# Side-chain changes in a minibinder against TuaG

The target is the teichuronic acid biosynthesis glycosyltransferase TuaG, from Bacillaceae.

Target sequence: MGPKVSIIIPFYNCAFVDQAIKSALNQTYENVEVIVVDDGSTSHTAKIESFKDKIVYIRKENGGTATAINTGLFTATGEYIAWLSSDDYFVPEKISKQLNFMKQRHIDASFTNFDYINKDNQVLIPWCCKRFSNLEEVYNAYLTYNAINGCTILIKKKIFDEIGIFSPDFRYTHDYEMWFRMLVNGYEIHYYDEALTKFRSHEKSGTSRYQNEMREEMKTIEFHYRPLLQKYISKSQSNPSQD

Starting binder sequence: GFLQFNLGDPEVAERFRAHFERRLAELEAAPDSEEVREEIAVVREALEAIDRDPAAVTVLFPVK

Here is the predicted structure of the unmutated complex.
Amino acid sequence: MGPKVSIIIPFYNCAFVDQAIKSALNQTYENVEVIVVDDGSTSHTAKIESFKDKIVYIRKENGGTATAINTGLFTATGEYIAWLSSDDYFVPEKISKQLNFMKQRHIDASFTNFDYINKDNQVLIPWCCKRFSNLEEVYNAYLTYNAINGCTILIKKKIFDEIGIFSPDFRYTHDYEMWFRMLVNGYEIHYYDEALTKFRSHEKSGTSRYQNEMREEMKTIEFHYRPLLQKYISKSQSNPSQD
Amino acid sequence: GFLQFNLGDPEVAERFRAHFERRLAELEAAPDSEEVREEIAVVREALEAIDRDPAAVTVLFPVK
């Protein structure tokens, strides 16, 4: 039996949560635990009922996505963790393909490409992210932009024991902060060249209201981490051989 | 979280450009409204940013 994978689905008032749950339960990889963390939803909770016998369901007071993900992490019993936003879904082979890639190369953390879809599951933009050739390109990307979609990650749970959990102080950017924290501490995040997540677009105009708060969080994160990352990159290049 | 895209990969940049060009055509054919005009402006700015410097980070944001 292969290692257990915990798929954590933070949920807050999402109309698509049933599709997310179905995609997690229907993985071709068998040893999967699906954890839905309800962050205080007031709508669409009825969509969970038909899955209750097949999932771990936790309801908590609303505290934001980072708190829901962390509740899932504390509950997870899997050796590996994946996150799935309640409005997205995985292709059936996501876990089997990505885990196989990681095991063959002795990798502890990886991310993939993804497709951008609409409300009707039609692909708007296939393969949305850069196809990274090597780890150096991933490190260099973080000097300029957030290259990793958290819903494409597969990562060994033990890493969180070593570097800590997502920070609730970063309401919109907790994942961005986590990826920086991993990279500057030498935790490699490898690109697997497959598109295994369907990432759903939203019609909302409310993004302008949250963009200022998000930009301030990004500035805080980048001010702290980009100098550290640059130092780490420079150090790794100047010591290419190991004694 | 949020996502950003560096369109320095020409194939990625072309896929985003094609998407925004198609979306713009749809919006220009739609009945006029304040919502349509606002989205046209956003899409045009995205296309101009891609033309100006496709390697630059363009914020394409997930909500949540």

None of these binders has been made or tested, so every structure and outcome here is computed rather than measured.

## The binder's strands and second helix

Problem: If you try L3V and L60Y in the starting binder, what do you anticipate for binding?

Solution: A large predicted improvement. On the binder's first strand, Leu3 rests against target Phe114, Asn149 and Phe199, whereas the shorter Val3 sits against Ile148 and Asn149. On the second strand, Leu60 has no steady partner, but Tyr60 reaches target Met214. Valine suits strands and aromatic rings pair well with methionine, so either change could contribute. Both enter the parent sequence, the best so far, on which the next design is built.

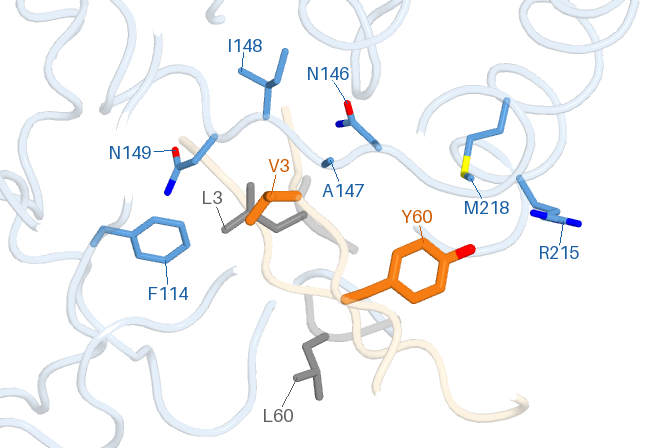
L3V and L60Y near target Phe114, Ile148, Asn149 and Met218, with old side chains gray, new ones orange and target residues blue. These views use one predicted model apiece and draw its polar contacts as dashes; the description keeps to bonds found in a majority of the models.

Problem: How does the V42E design bind compared with the parent sequence?

Solution: It is predicted to bind more tightly. Val42, on the binder's second helix, makes no lasting contact with the target. Glu42 forms a salt bridge with target Lys204, and this pairing of opposite charges probably explains the gain. The change is kept.

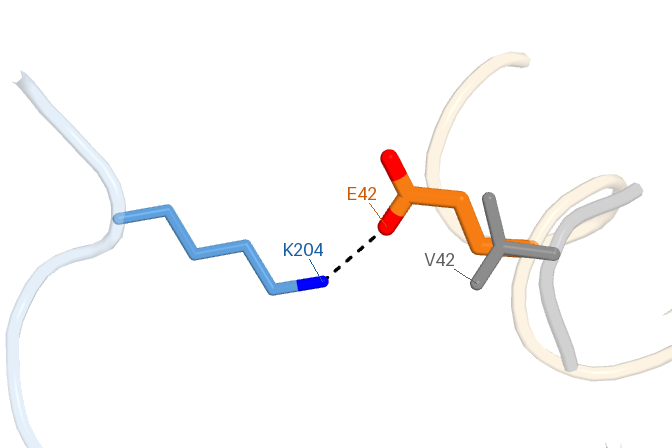
V42E beside target Lys204.

Problem: Is binding gained or reduced with F61L?

Solution: Reduced, in the prediction. On the binder's second strand, Phe61 and Leu61 both lie against target Tyr116 and Phe199. The partners are the same, but a flat ring may fit these aromatic neighbours better than a branched chain does. Phe61 stays.

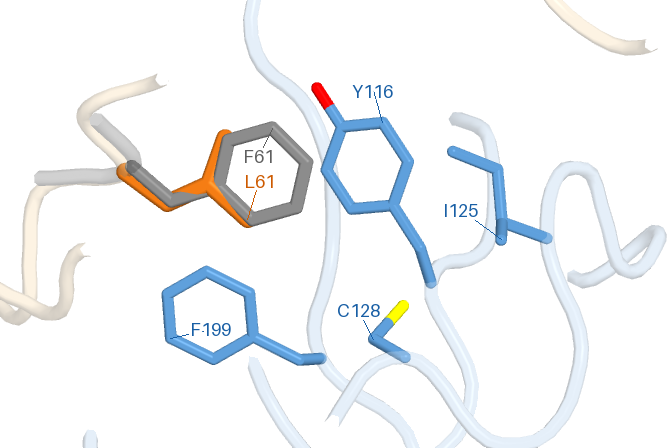
F61L among target Tyr116, Ile125, Cys128 and Phe199.

## The first helix, the strands and the tail

Problem: Is F5V together with H19Y deleterious to binding?

Solution: No, the pair is predicted to be advantageous. On the binder's first strand, Val5 keeps target Cys128 and Cys129 but gives up Phe114. On the first helix, Tyr19 covers target Leu124 and Ile125 as histidine does, and binder Asp9 loses a salt bridge to target Lys130. Tyrosine may suit that greasy patch better, or valine may ease crowding, but neither is tried alone. Both join the parent sequence.

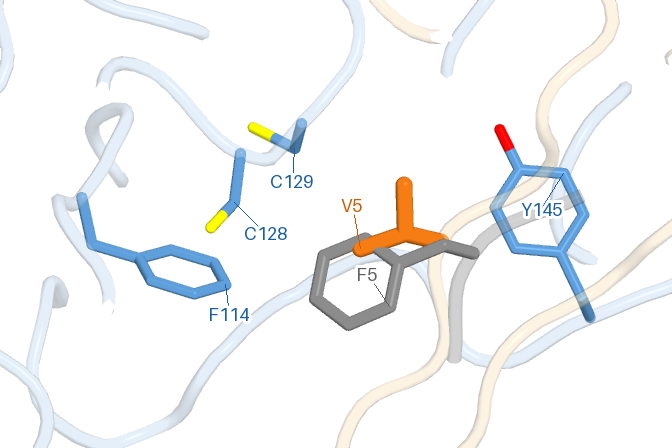
F5V with target Phe114, Cys128, Cys129 and Tyr145.

Problem: What is the effect of Y19I with K64T on binding?

Solution: Very unfavourable: predicted binding suffers badly. Binder Ile19 retains target Leu124 and Ile125 and adds Tyr116. At the binder's tail, Thr64 hydrogen-bonds to target Asp87, which Lys64 only grazes. However, the binder shifts position, and its Gln4 loses the backbone-to-backbone hydrogen bond with target Asn146. That disturbance may outweigh the new contacts. Neither change is kept.

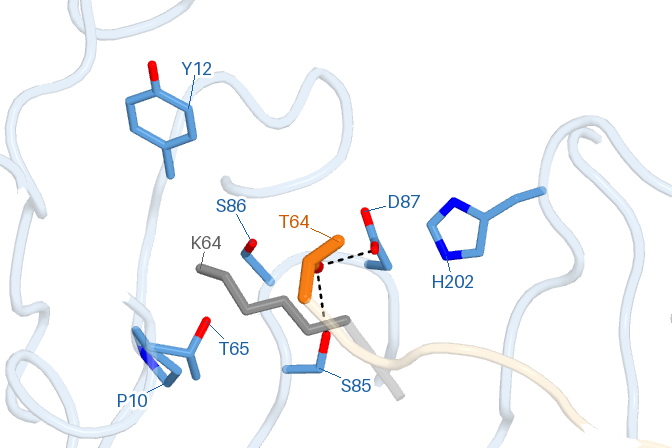
K64T near target Thr65, Ser85, Asp87 and His202.

Problem: What would you expect from V12L?

Solution: Essentially no change in predicted binding. Val12, on the binder's first helix, only brushes target Cys128, Cys129 and Lys130, while the longer leucine settles against them. The closer contact brings no evident benefit, so Val12 remains.

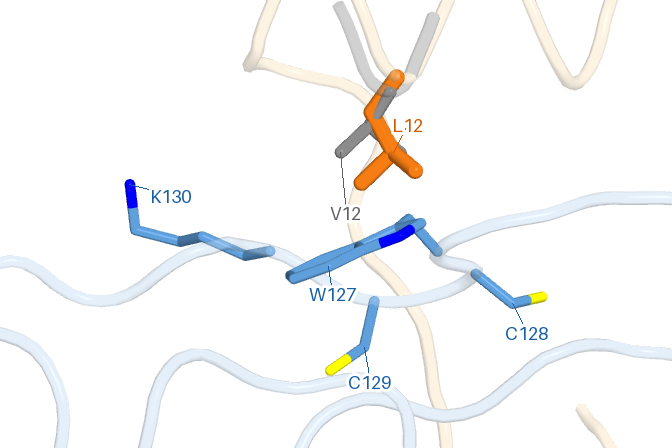
V12L alongside target Trp127, Cys128, Cys129 and Lys130.

Problem: How does a design with Y60T and K64H compare with the parent sequence?

Solution: It is modelled to bind about equally well. Binder Thr60 loses most of tyrosine's contact with target Met214, while His64 in the tail leans on target His202. A loss and a gain may cancel, or both may matter little. The parent sequence stands.

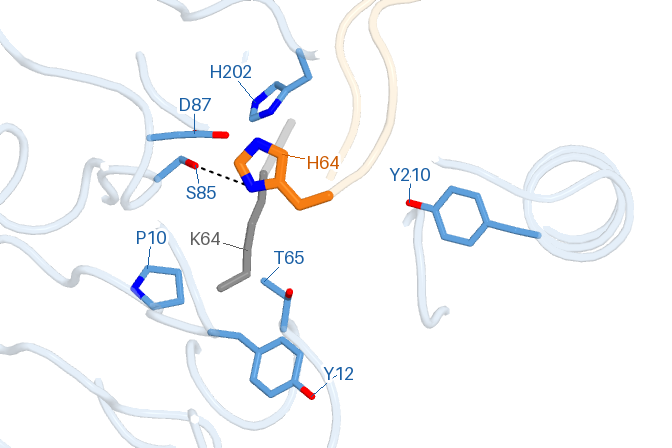
K64H near target Asp87, His202 and Tyr210.

Problem: Do E11Q and F16L together raise or lower binding?

Solution: They lower predicted binding sharply. Both lie on the binder's first helix. Glu11 has only a faint contact with target Arg131, which Gln11 lacks. Phe16 spans target Ile125 and Cys128, but Leu16 reaches only Ile125. Losing the ring is a plausible cause, though the lost negative charge could also matter. Both changes are dropped.

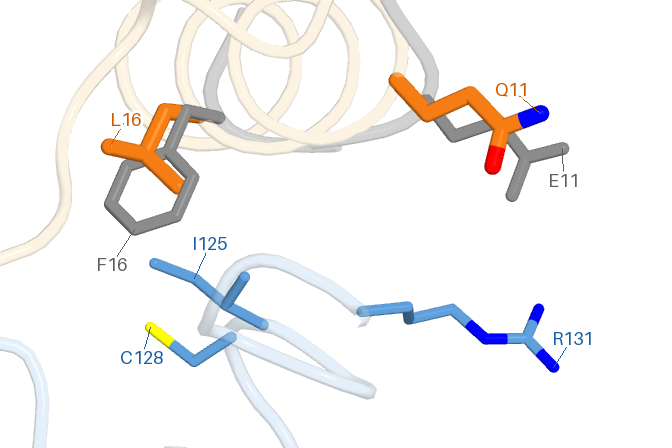
F16L and E11Q with target Ile125, Cys128 and Arg131.

Problem: Is combining V12A and R15V harmful to binding?

Solution: Yes, the predicted harm is large. Binder Arg15 lies along target Pro126 and Trp127 and hydrogen-bonds to the Trp127 backbone. Val15 cannot donate that bond and meets only target Ile125, while binder Ala12 loses valine's light contacts. Shortening both side chains probably loosens the first helix's hold, and neither change is retained.

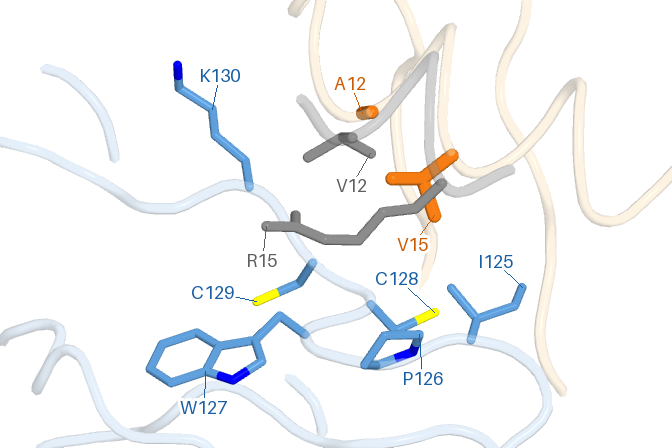
R15V and V12A beside the target stretch from Ile125 to Lys130.

Problem: How would you characterise the effect of F16Y plus T58I?

Solution: Neutral: computed binding is about the same. Binder Tyr16 preserves the ring's contacts with target Ile125 and Cys128 and adds a hydrogen bond to the Cys128 backbone. On the second strand, Ile58 presses against target Tyr145, which threonine hardly reaches. A new hydrogen bond may merely replace one to water, which could help explain the lack of gain. The parent sequence is unchanged.

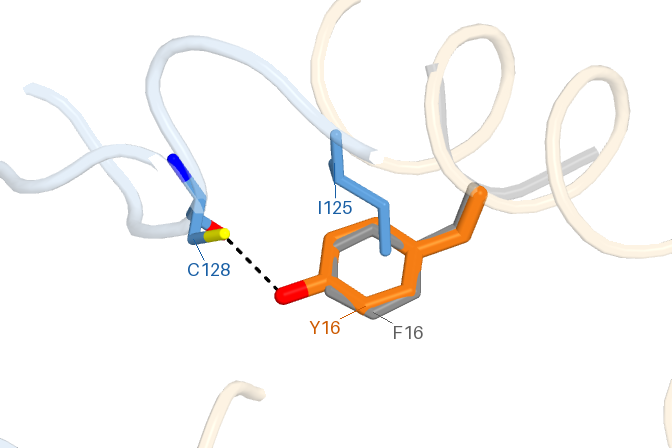
F16Y next to target Ile125 and Cys128.

Problem: If you put R22P into the binder, what outcome do you anticipate?

Solution: A steep predicted decline. Binder Arg22 hydrogen-bonds to the backbone of target Leu124, whereas Pro22 has no steady contact. Proline also lacks the backbone NH that a helix needs, so the damage may extend to the shape of the first helix. Arg22 stays.

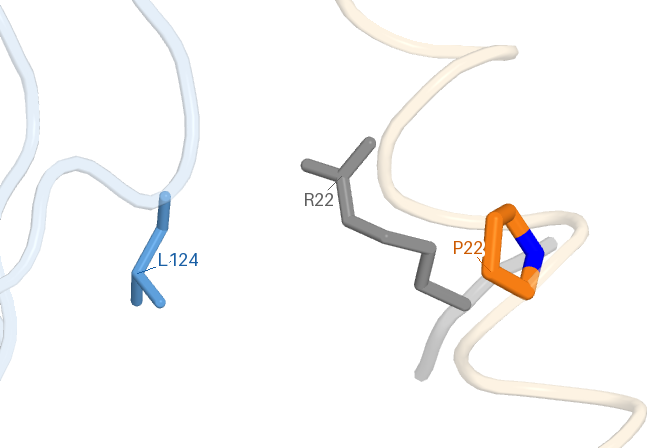
R22P near target Leu124.

## The two strands and their surroundings

Problem: How does the F61Q design bind relative to the parent sequence?

Solution: Far more weakly, according to the prediction. Binder Gln61 abandons target Tyr116 and Phe199 and only skims Met214. The binder moves, and its Val63 also loses target Phe199. With leucine costly here and polar glutamine much more so, this site appears to prefer a large hydrophobic ring. Phe61 is retained.

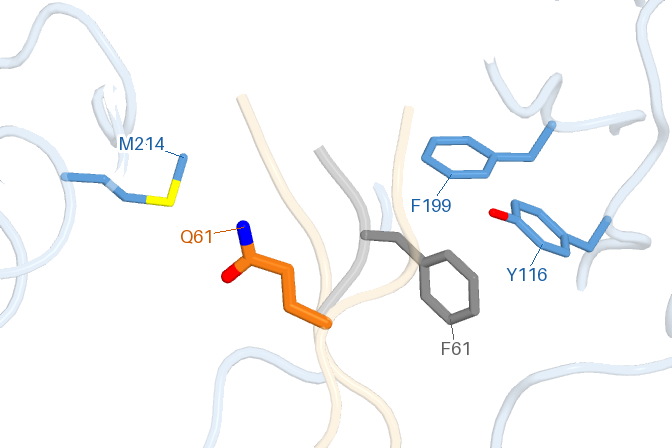
F61Q with target Tyr116, Phe199 and Met214.

Problem: Is binding gained or reduced with Q4E?

Solution: Neither; predicted binding holds level. Like glutamine, Glu4 on the binder's first strand contacts target Tyr145 and hydrogen-bonds with the Asn146 backbone. It adds a hydrogen bond to target Tyr210, and binder Glu42 gains a salt bridge to target Arg209. The cost of partly burying a charge may offset these additions. Gln4 remains.

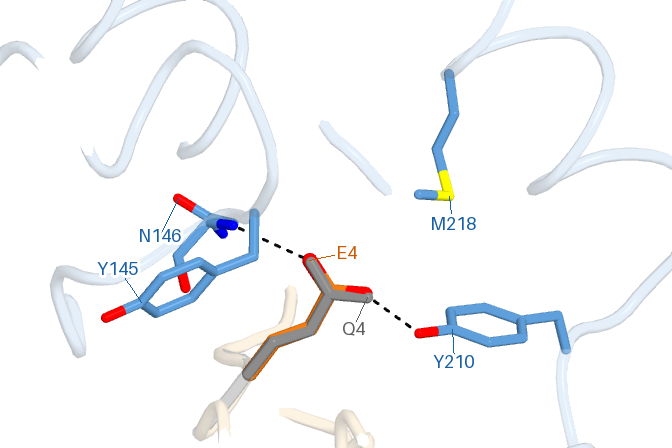
Q4E among target Tyr145, Asn146, Tyr210 and Met218.

Problem: Is V5W with E42W deleterious?

Solution: Yes, severely so in the prediction. Binder Trp42 forfeits the salt bridge to target Lys204 and finds no replacement. Binder Trp5 keeps target Cys128 but trades Cys129 for Phe114, and nearby Val3 loses target Ile148. The missing charge pair probably hurts, given the earlier result for V42E, and bulk at position 5 may add to the cost. Both changes are discarded.

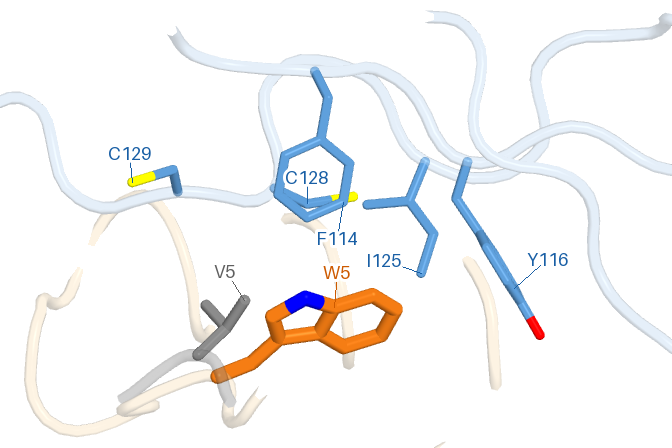
V5W near target Phe114, Tyr116, Cys128 and Cys129.

Problem: What effect do Q4E and F61L have when combined?

Solution: A neutral one: modelled binding is essentially unaltered. Binder Glu4 again adds a hydrogen bond to target Tyr210, while Leu61 keeps target Tyr116 and Phe199 and also meets Phe114. Since F61L alone is unfavourable, Glu4 seems to compensate, despite offering no gain by itself. The effects of changes need not simply add up. The pair is not adopted.

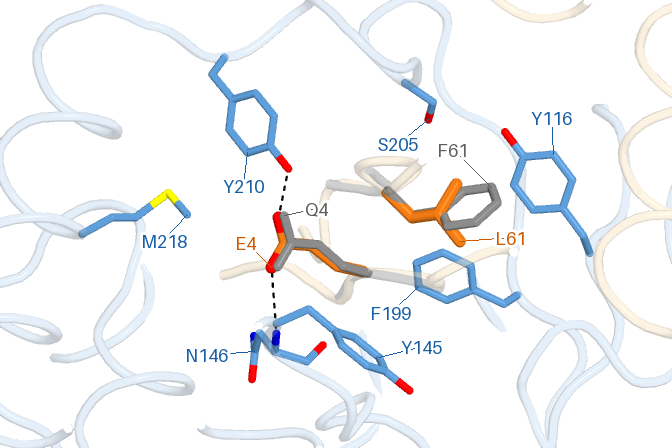
Q4E and F61L with target Tyr116, Tyr145, Asn146, Phe199 and Tyr210.

Problem: What do you expect if the binder carries D9L and P62L?

Solution: A decline in predicted binding. In the binder's loop, Leu9 lies closer against target Lys130 than Asp9 does, but cannot complement its charge. On the second strand, Pro62 lightly touches target Phe199 and His202, and Leu62 only the former. Losing aspartate's charge or proline's rigidity could be responsible; the contacts do not settle it. Neither change carries forward.

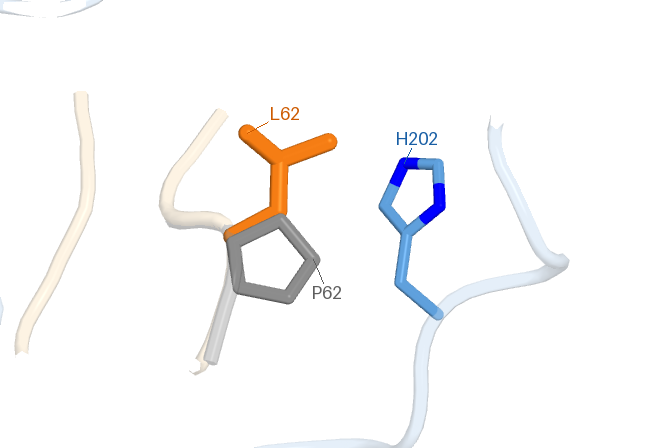
P62L beside target His202.

Problem: How does the V3S design compare with the parent sequence?

Solution: It is expected to bind about as tightly. Binder Ser3 gives up valine's contact with target Ile148, but stays against Asn149 and hydrogen-bonds to it. Binder Phe61 also picks up target Phe114 and Cys128. A polar contact appears able to stand in for a hydrophobic one here. Val3 is kept.

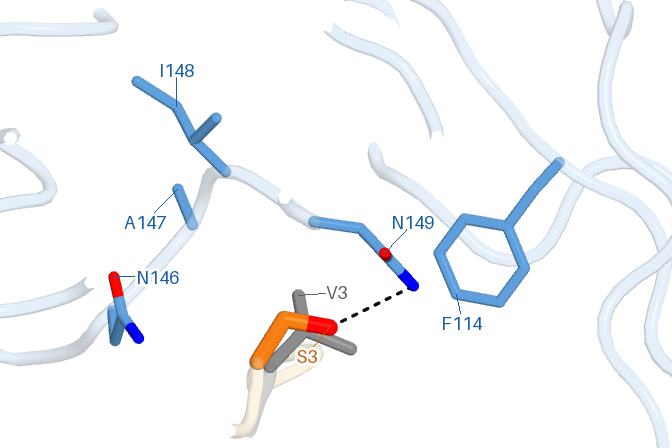
V3S near target Phe114, Ile148 and Asn149.

Problem: Is binding gained or reduced with Y19F and P62I?

Solution: Neither, as far as the prediction shows. Binder Phe19 covers target Leu124 and Ile125 just as tyrosine does, suggesting that the hydroxyl is dispensable. Binder Ile62 exchanges proline's glancing contacts for one with target Met214, without a net benefit. The parent sequence stays as it is.

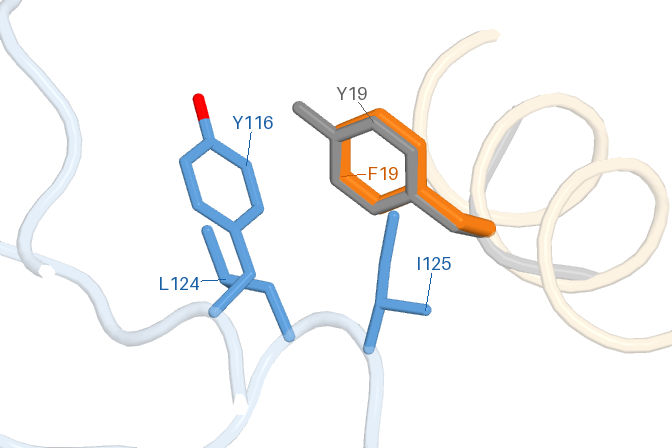
Y19F with target Tyr116, Leu124 and Ile125.

## The whole interface

The best design overall carries L3V, F5V, H19Y, V42E and L60Y, and is predicted to bind far better than the starting binder.

Its sequence: GFVQVNLGDPEVAERFRAYFERRLAELEAAPDSEEVREEIAEVREALEAIDRDPAAVTVYFPVK

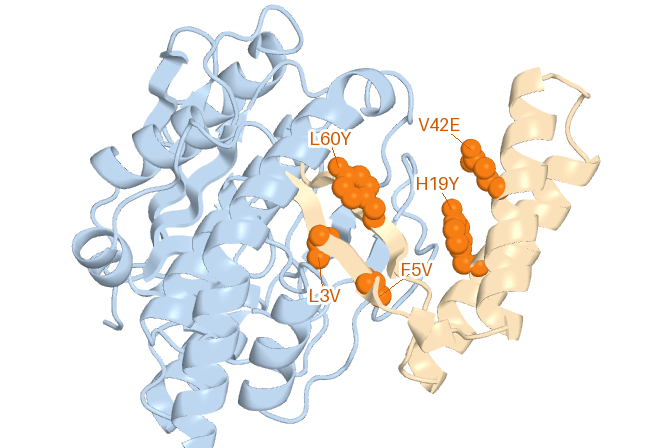
The final complex, with the target pale blue, the binder pale orange and side chains that differ from the start as orange spheres.

What does TuaG want from a binder? The predictions favor a first strand held to target Asn146 by hydrogen bonds from binder Phe2 and Gln4. Phe2, which is never varied, also nestles among target Thr173, Tyr176, Met214 and Met218. Compact side chains suit the neighbouring binder positions: valine or serine at 3, and valine at 5. Position 4 accepts glutamine or glutamate.

Along the first helix, they favor aromatic rings at binder positions 16 and 19, facing target Leu124, Ile125 and Cys128, and arginines at 15 and 22 that reach the target backbone. Phenylalanine and tyrosine both seem acceptable as the rings, although the evidence for positions 5, 15, 16 and 19 comes from paired changes. Single changes support glutamate at binder position 42, opposite target Lys204, and phenylalanine at 61, against target Tyr116 and Phe199.

The predictions argue against proline at binder position 22 and against glutamine, or leucine on its own, at 61. Designs that remove the first helix's rings or Arg15, put tryptophans at 5 and 42, or put leucines at 9 and 62 also fare poorly. Extra contacts at positions 12, 58, 62 and 64 bring no predicted gain in these designs, so preserving the rings, the backbone hydrogen bonds and the charge pair comes first.